The target was peptide methionine sulfoxide reductase from Gammaproteobacteria.

Target sequence: MTGTPIQTRPARDMARPLPEGSFTVFLRGRPITATLTPRARRAAEALGAAMVVEMELFFSCLLRKRLRFHQADTAPESVLEPVELYPGLSLLFRPIVAEVCNIDTLEGEPPVRTMPAKRADAFIPKWVSIDHRSGDWVGEFGY

Starting nanobody (both chains are numbered sequentially): QVQLQESGGGLVQAGGSLRLSCAASGNTYGLNAMGWYRQAPGKEREFVAAILGDVDTNYADSVKGRFTISRDNAKNTVYLQMNSLKPEDTAVYYCASLAYDYWGQGTQVTVSS

Predicted starting complex, target first:
Amino acid sequence: MTGTPIQTRPARDMARPLPEGSFTVFLRGRPITATLTPRARRAAEALGAAMVVEMELFFSCLLRKRLRFHQADTAPESVLEPVELYPGLSLLFRPIVAEVCNIDTLEGEPPVRTMPAKRADAFIPKWVSIDHRSGDWVGEFGY
Amino acid sequence: QVQLQESGGGLVQAGGSLRLSCAASGNTYGLNAMGWYRQAPGKEREFVAAILGDVDTNYADSVKGRFTISRDNAKNTVYLQMNSLKPEDTAVYYCASLAYDYWGQGTQVTVSS
């Protein structure tokens, strides 16, 4: 059944509270420690629409790790299946490769190649940290 | 293009140690993400270890605590220190620039019981 996703409804009546502190999710069998600050926890429990947290590992002449936040309907494709952090909040790992070093000066999104899933296993992060400050989602991930 | 050359393989008794080296030459843009893979006869190539930048490392569960990946940026060289070797570590070990899919020729590691 492909009906209305549960995460499109107000989350409060449907959701279990996020655990305090850190908790573990699994991506391709690899554990990832997720930590949401109290502000981020409250924001996640109050979500009105589904969100995706992208762990972007970007390879160019510089290595860039970046946590990005998307509404679910605009999230980029992933070579790895997303995992749920909380109803309506998914975690996506996106290892991508650019052929150019000047990605910060390019108009629009740079040309990228998606890393094959088998090779992406080498880069699955070990932790993600999420906060919500002044109306904005922020965070980081690492190894 | 990047050229990768492995060295340091050989025959060693179980419980022993080897250090593999991977020297990189040519256009070195792809060296910010380096790794080691291995392939035993009749098996698919499998991930062993990766180093991202200077300090971020990741390991296959089968080698954690026994193998250490490191790099020397001045020499454009990546290392794999392999300790407490077991017969099941026997394989051809390949160095790779993971972001750009460049691979070395491989070096044989044979662990005898």
């Amino acid at each position: 059944m492909t009906g209305t996703p549960i995460q499109t409804r107000p989350a409060r009546d449907m959701a279990r509270p996020l655990p305090e502190g850190s908790f573990t999710v699994f991506l391709r069998g690899r554990p990832i420690t997720a930590t949401l600050t109290p502000r981020a926890r409250r924001a996640a429990e109050a979500l009105g629409a589904a969100m995706v947290v992208e762990m972007e590992l970007f390879f160019s002449c510089l290595l860039r790790k970046r946590l990005r936040f998307h509404q679910a309907d605009t999230a980029p494709e992933s070579v790895l299946e997303p995992v749920e952090l909380y109803p309506g909040l998914s975690l996506l790992f996106r290892p991508i490769v650019a052929e150019v070093c000047n990605i910060d000066t390019l108009e629009g999104e740079p040309p990228v190649r998606t890393m094959p899933a088998k090779r992406a296993d080498a880069f699955i992060p070990k932790w993600v940290s999420i906060d919500h400050r002044s109306g904005d989602w922020v965070g980081e991930f690492g190894y | 293009q990047v050229q990768l050359q492995e060295s340091g393989g050989g025959l060693v008794q179980a419980g022993g140690s080897l250090r593999l080296s991977c020297a990189a030459s040519g256009n070195t843009y792809g060296l910010n993400a380096m790794g080691w893979y291995r392939q035993a006869p009749g098996k698919e190539r499998e991930f062993v270890a990766a180093i991202l930048g200077d300090v971020d490392t990741n390991y296959a569960d089968s080698v954690k605590g026994r193998f250490t990946i490191s790099r020397d940026n001045a020499k454009n060289t990546v290392y794999l220190q392999m300790n407490s070797l077991k017969p099941e570590d026997t394989a051809v070990y390949y160095c790779a620039s993971l972001a750009y899919d460049y691979w070395g020729q491989g070096t044989q590691v044979t662990v005898s019981s």

Every structure and outcome here comes from prediction, and no affinity was measured.

The first mutant, D56W in the binder's CDR2, ranked lower than the starting design, which served as the template. D56 had formed a salt bridge with the target's K65 and rested against its Y143. Tryptophan is bulky and uncharged, so it could not supply that pairing, and the mutant could not be placed on the target with confidence.

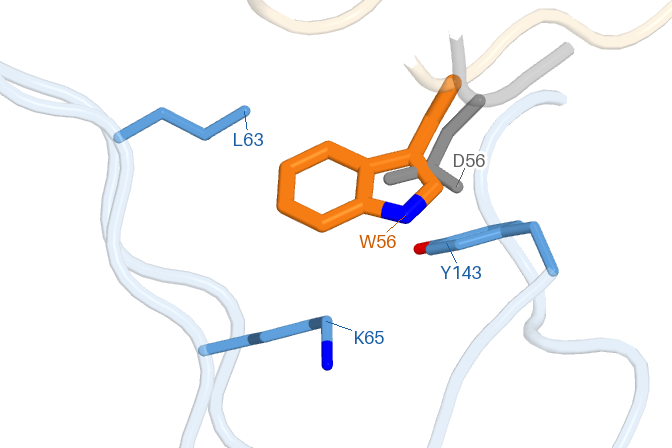
D56W beside L63, K65 and Y143, with the old side chain in gray, the new one in orange and target residues in blue. Each close-up shows one of several predicted models, with close polar atoms joined by dashes; the description keeps to bonds found in a majority of the models.

Y100F, in CDR3, was expected to hurt. The tyrosine had leaned on the target's V97 and hydrogen-bonded to the backbone of A98. Phenylalanine keeps the ring and drops the hydroxyl. No reliable pose emerged, which suggested that the polar tip mattered.

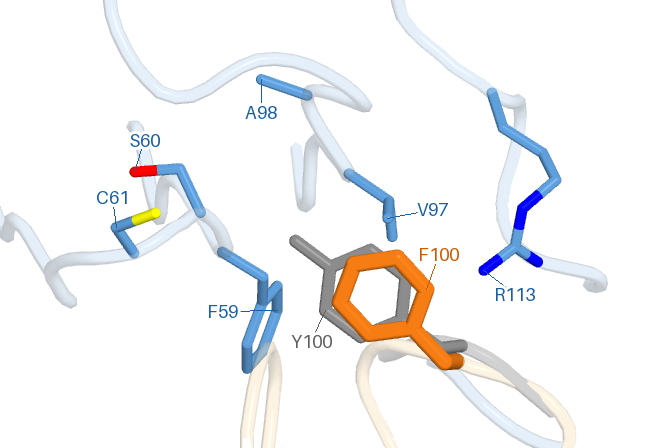
Y100F with target residues F59, V97 and A98.

Next door, D101Y underperformed in silico. D101 had lain against R119, on a target helix, and formed a salt bridge with it. An aromatic ring can stack on arginine but cannot balance its charge, a likely reason the predicted complex became uncertain.

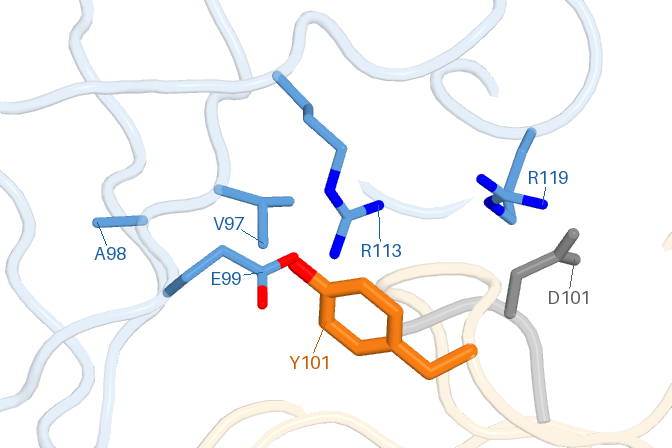
D101Y laid onto the template's pose, near target residues R113 and R119.

Combining A33S in CDR1 with T57S in CDR2 had a negative predicted effect. A33 had sat against the target's F59 and F123, while T57 only grazed Y143. A hydroxyl may have been unwelcome between those phenylalanines, but without a dependable pose or separate mutants, neither change could be singled out.

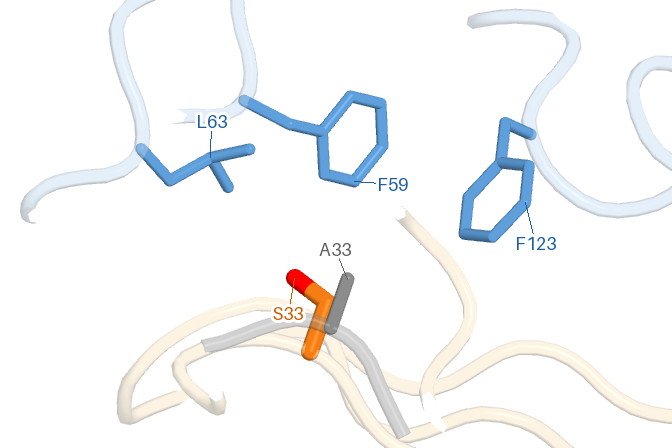
A33S with target residues F59, L63 and F123.

N58F, in CDR2, was expected to reduce affinity sharply. The asparagine had hydrogen-bonded to the backbone of the target's A122. A phenyl ring cannot make that bond and needs more room, and either problem could explain why the mutant found no convincing placement.

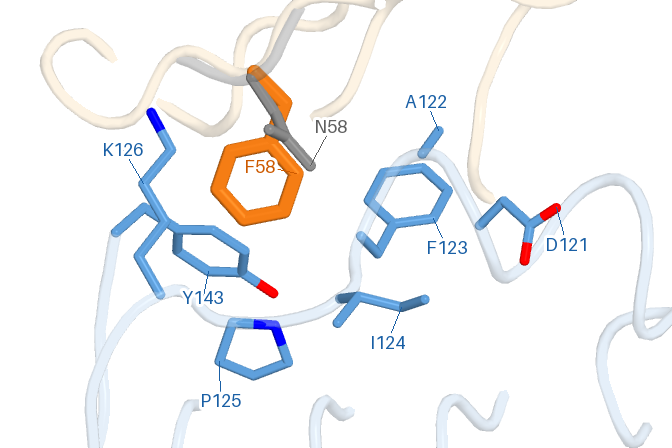
N58F laid onto the template's pose, near target residues A122, I124 and Y143.

L98K, in CDR3, ranked far lower. The leucine had touched the target's F123 while its backbone hydrogen-bonded to R119. Lysine would bring a positive charge to an oily spot beside an arginine, probably a poor match on both counts. Its pose was unresolved.

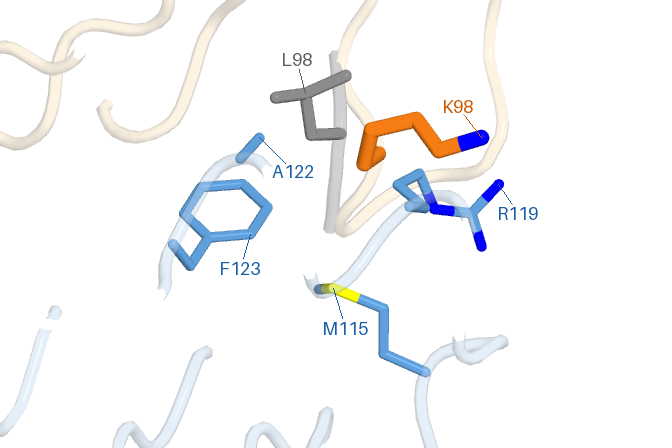
L98K laid onto the template's pose, near target residues R119 and F123.

A33G together with L98V outperformed the template in silico and replaced it. Both changes made a residue smaller. G33 only brushed the target's F59 and F123, while V98 kept the backbone bond to R119 and the contact with F123, and now nestled against R119 too. The binder's L52 also reached the target's L57. Removing bulk may have let the surfaces settle closer, though the credit belonged to the pair.

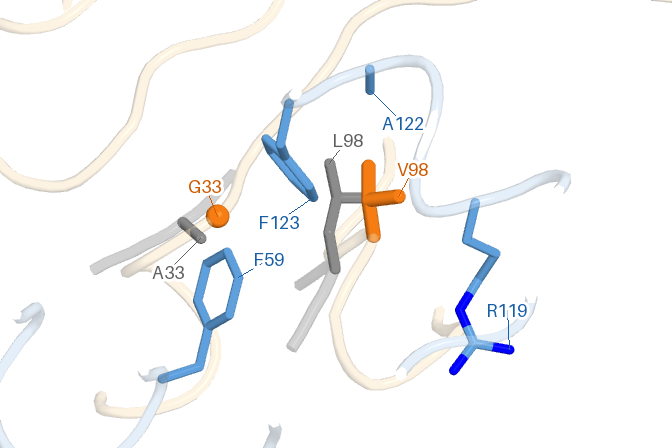
L98V and A33G with target residues F59, R119, A122 and F123.

On this new template, the predicted effect of D101L was strongly negative. Leucine still touched the target's R119, but the salt bridge was gone. A new one, between the binder's E44 and the target's K118, did not make up for it. Contact alone seemed insufficient at position 101, pointing again to the charge.

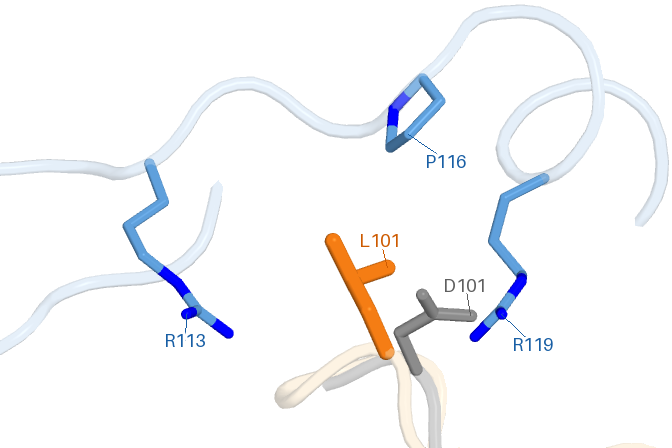
D101L with target residues R113, P116 and R119.

G33T paired with D101Y was expected to hurt badly. Threonine added a branched side chain where glycine had just skimmed the target's F59 and F123, and tyrosine removed the acidic partner of R119. No trustworthy pose resulted. Since D101Y had already hurt alone on the starting design, this said little about G33T.

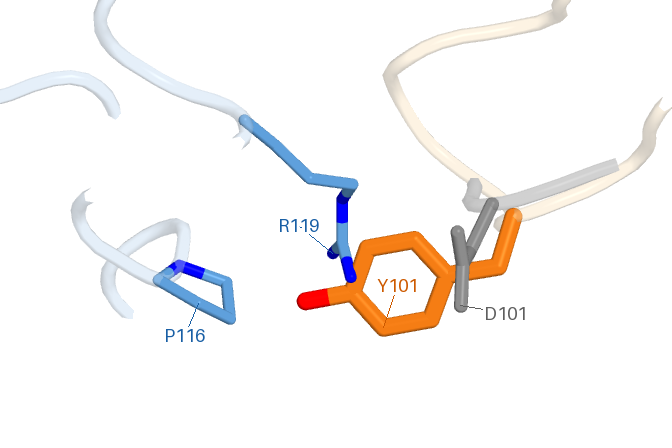
D101Y laid onto the template's pose, near target residues P116 and R119.

A99P, in CDR3, underperformed by a wide margin in silico. In the template, A99 touched the target's F59 and made a backbone hydrogen bond to R119. Proline did neither and merely grazed V97. The binder shifted, losing the bond from its V98 to R119 and the contact of its Y100 with V97. Proline restricts the backbone and lacks an amide hydrogen, which plausibly disturbed a loop that relied on backbone bonds.

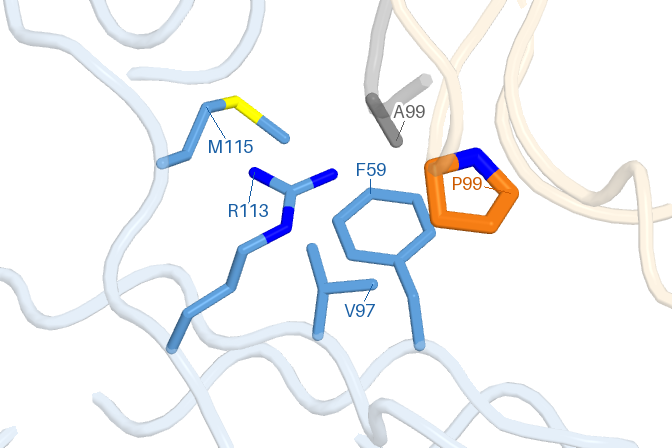
A99P with target residues F59, V97 and M115.

V98W was expected to weaken binding greatly. Valine had fitted against the target's R119 and F123, with its backbone bonded to R119. Tryptophan is also hydrophobic, but it was probably too large for that space, and the modelled complex was unreliable.

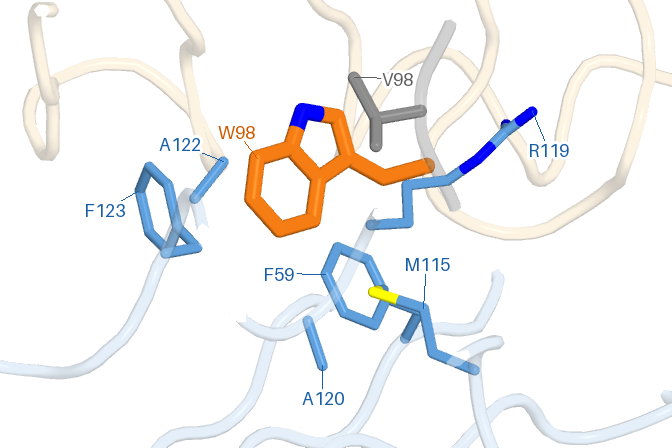
V98W with target residues F59, R119 and F123.

The mutant D56Q ranked far below the template. Glutamine is polar but longer than aspartate and neutral, so it could not reproduce the salt bridge with the target's K65 beside Y143. Like tryptophan before it, it left the pose in doubt. Two such different replacements faring poorly suggested that the negative charge was what counted.

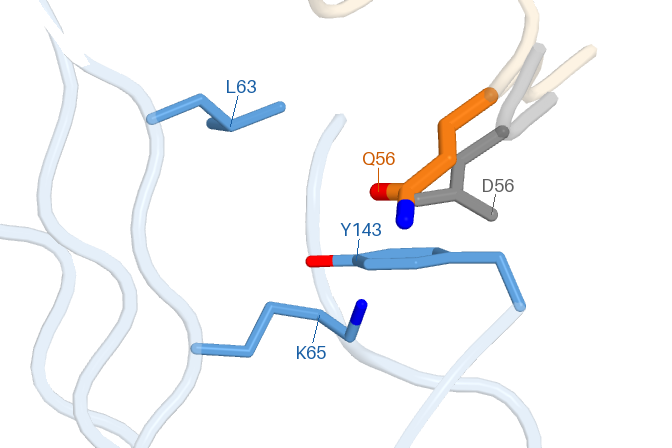
D56Q with target residues L63, K65 and Y143.

For Y100R, the predicted effect was a large loss. In this template the tyrosine's steady contact was with the target's V97. Arginine traded a ring suited to that nonpolar surface for a flexible, positive side chain, which the target's nearby R119 may have repelled. No clear binding arrangement was predicted.

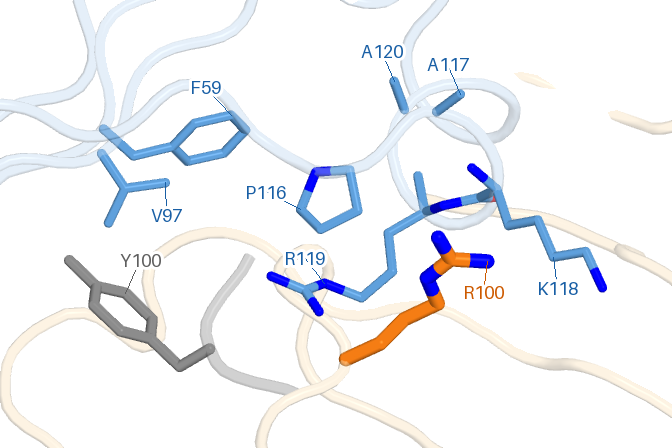
Y100R laid onto the template's pose, near target residues F59, V97 and R119.

A99N was expected to hurt considerably. Alanine had set its methyl group against the target's F59 while its backbone bonded to R119. Asparagine could in principle keep that bond, yet its placement was uncertain, so the larger, polar side chain was the likely obstacle.

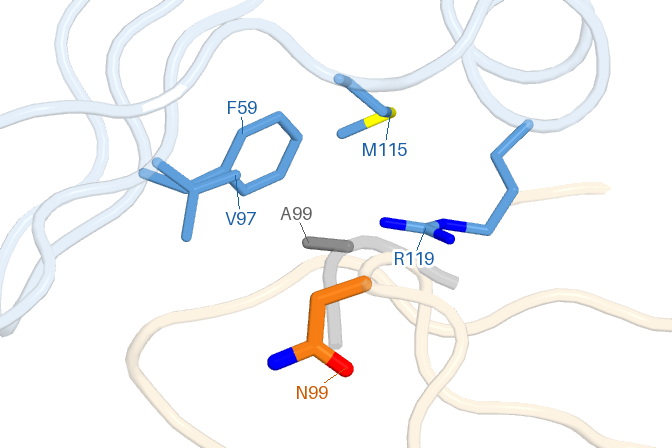
A99N laid onto the template's pose, near target residues F59 and R119.

L52I, in CDR2, was expected to enhance affinity and was carried forward. Leucine had touched the target's L57, F59, F123 and Y143. Isoleucine kept L57, F123 and Y143 but exchanged F59 for L63. The two residues are alike in size and hydrophobicity, so branching closer to the backbone presumably suited the shape of this patch better.

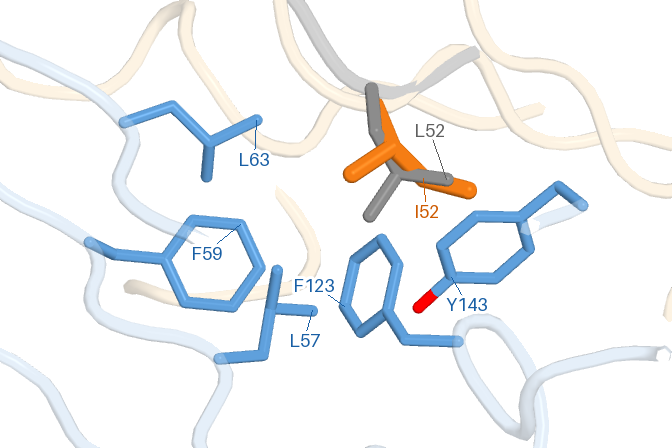
L52I with target residues L57, F59, L63, F123 and Y143.

G30L, in CDR1, ranked higher and joined the template. Neither glycine nor leucine made lasting contact with the target. The difference appeared in CDR3, where Y100 now lay against the target's F59 and hydrogen-bonded to its backbone. Leucine may have acted indirectly by shaping the binder's loops, but the contacts did not show how.

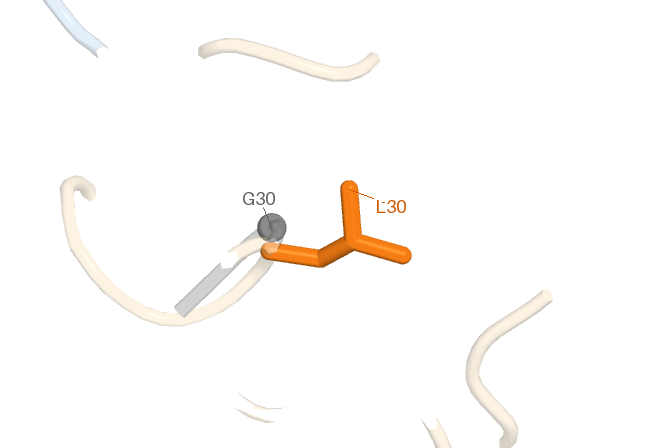
G30L, with no target residue close enough to be drawn.

Y59N, in the binder's CDR2, was expected to make little difference, and the template kept its tyrosine. That residue had no persistent contact with the target, and asparagine only brushed the target's R30. The position apparently lay at the fringe of the interface.

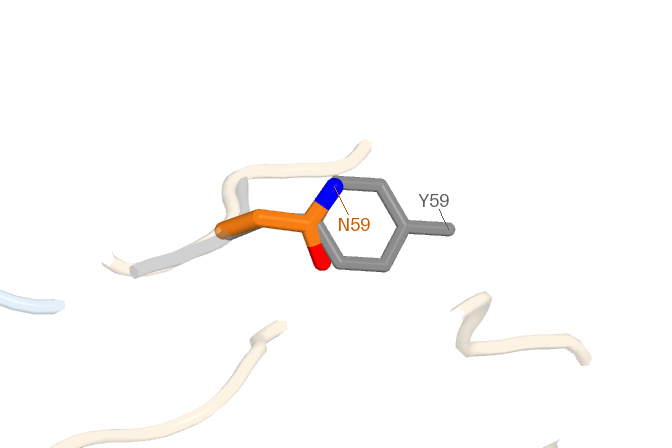
Y59N, with no target residue close enough to be drawn.

A50L in CDR2, combined with Y100F, strongly underperformed in silico. L50 kept alanine's contact with the target's A122 and added F123. F100 still touched F59 and V97 but lost the hydrogen bond to the F59 backbone. Although the binder's Y29 gained contact with the target's C61, its N58 lost a bond to the I124 backbone, and its V98 and A99 lost their backbone bonds to R119. The larger leucine may have nudged the binder off the helix, but Y100F had hurt alone earlier, so the blame could not be assigned.

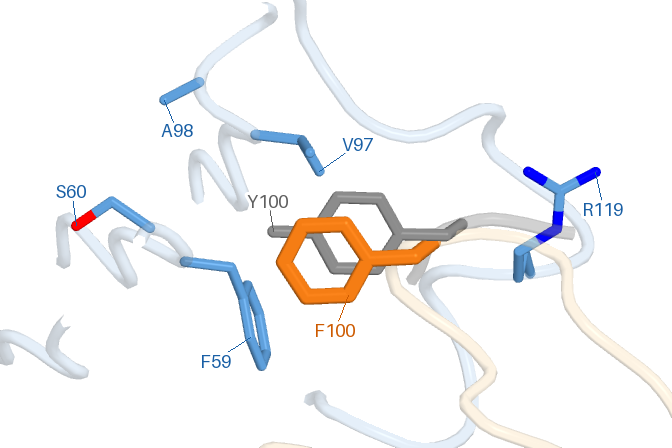
Y100F with target residues F59, V97 and R119.

The best design overall carried G30L, A33G, L52I and L98V. It ranked far higher than the starting nanobody, and its interface was predicted with confidence.

Final sequence: QVQLQESGGGLVQAGGSLRLSCAASGNTYLLNGMGWYRQAPGKEREFVAAIIGDVDTNYADSVKGRFTISRDNAKNTVYLQMNSLKPEDTAVYYCASVAYDYWGQGTQVTVSS

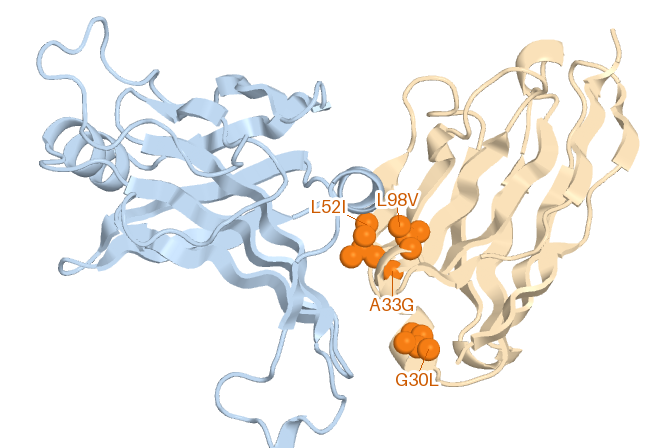
The whole final complex, with the target in pale blue, the binder in pale orange and side chains that differ from the start as orange spheres.

The predictions favored a binder that met this target's hydrophobic patch with modestly sized side chains. Isoleucine at binder position 52 suited the target's L57, L63, F123 and Y143, and alanine at 99 suited F59. Valine at 98, against R119 and F123, was favored together with glycine at 33. Leucine at 30 helped without a steady contact of its own.

Around that patch, the predictions favored specific polar partners. The binder's D56 and D101 paired with the target's K65 and R119, and every neutral replacement tried ranked lower. Position 58 did best as asparagine, bonding to the backbone of the target's A122 and I124. Position 100 did best as tyrosine, with a ring for F59 and V97 and the ability to bond to target backbone. The backbone of binder residues 98 and 99 also held R119.

The changes to avoid, by these predictions, were removing either aspartate, putting an aromatic ring at 58, adding positive charge at 98 or 100, crowding 98 with tryptophan, placing proline or asparagine at 99, and stripping the hydroxyl from Y100.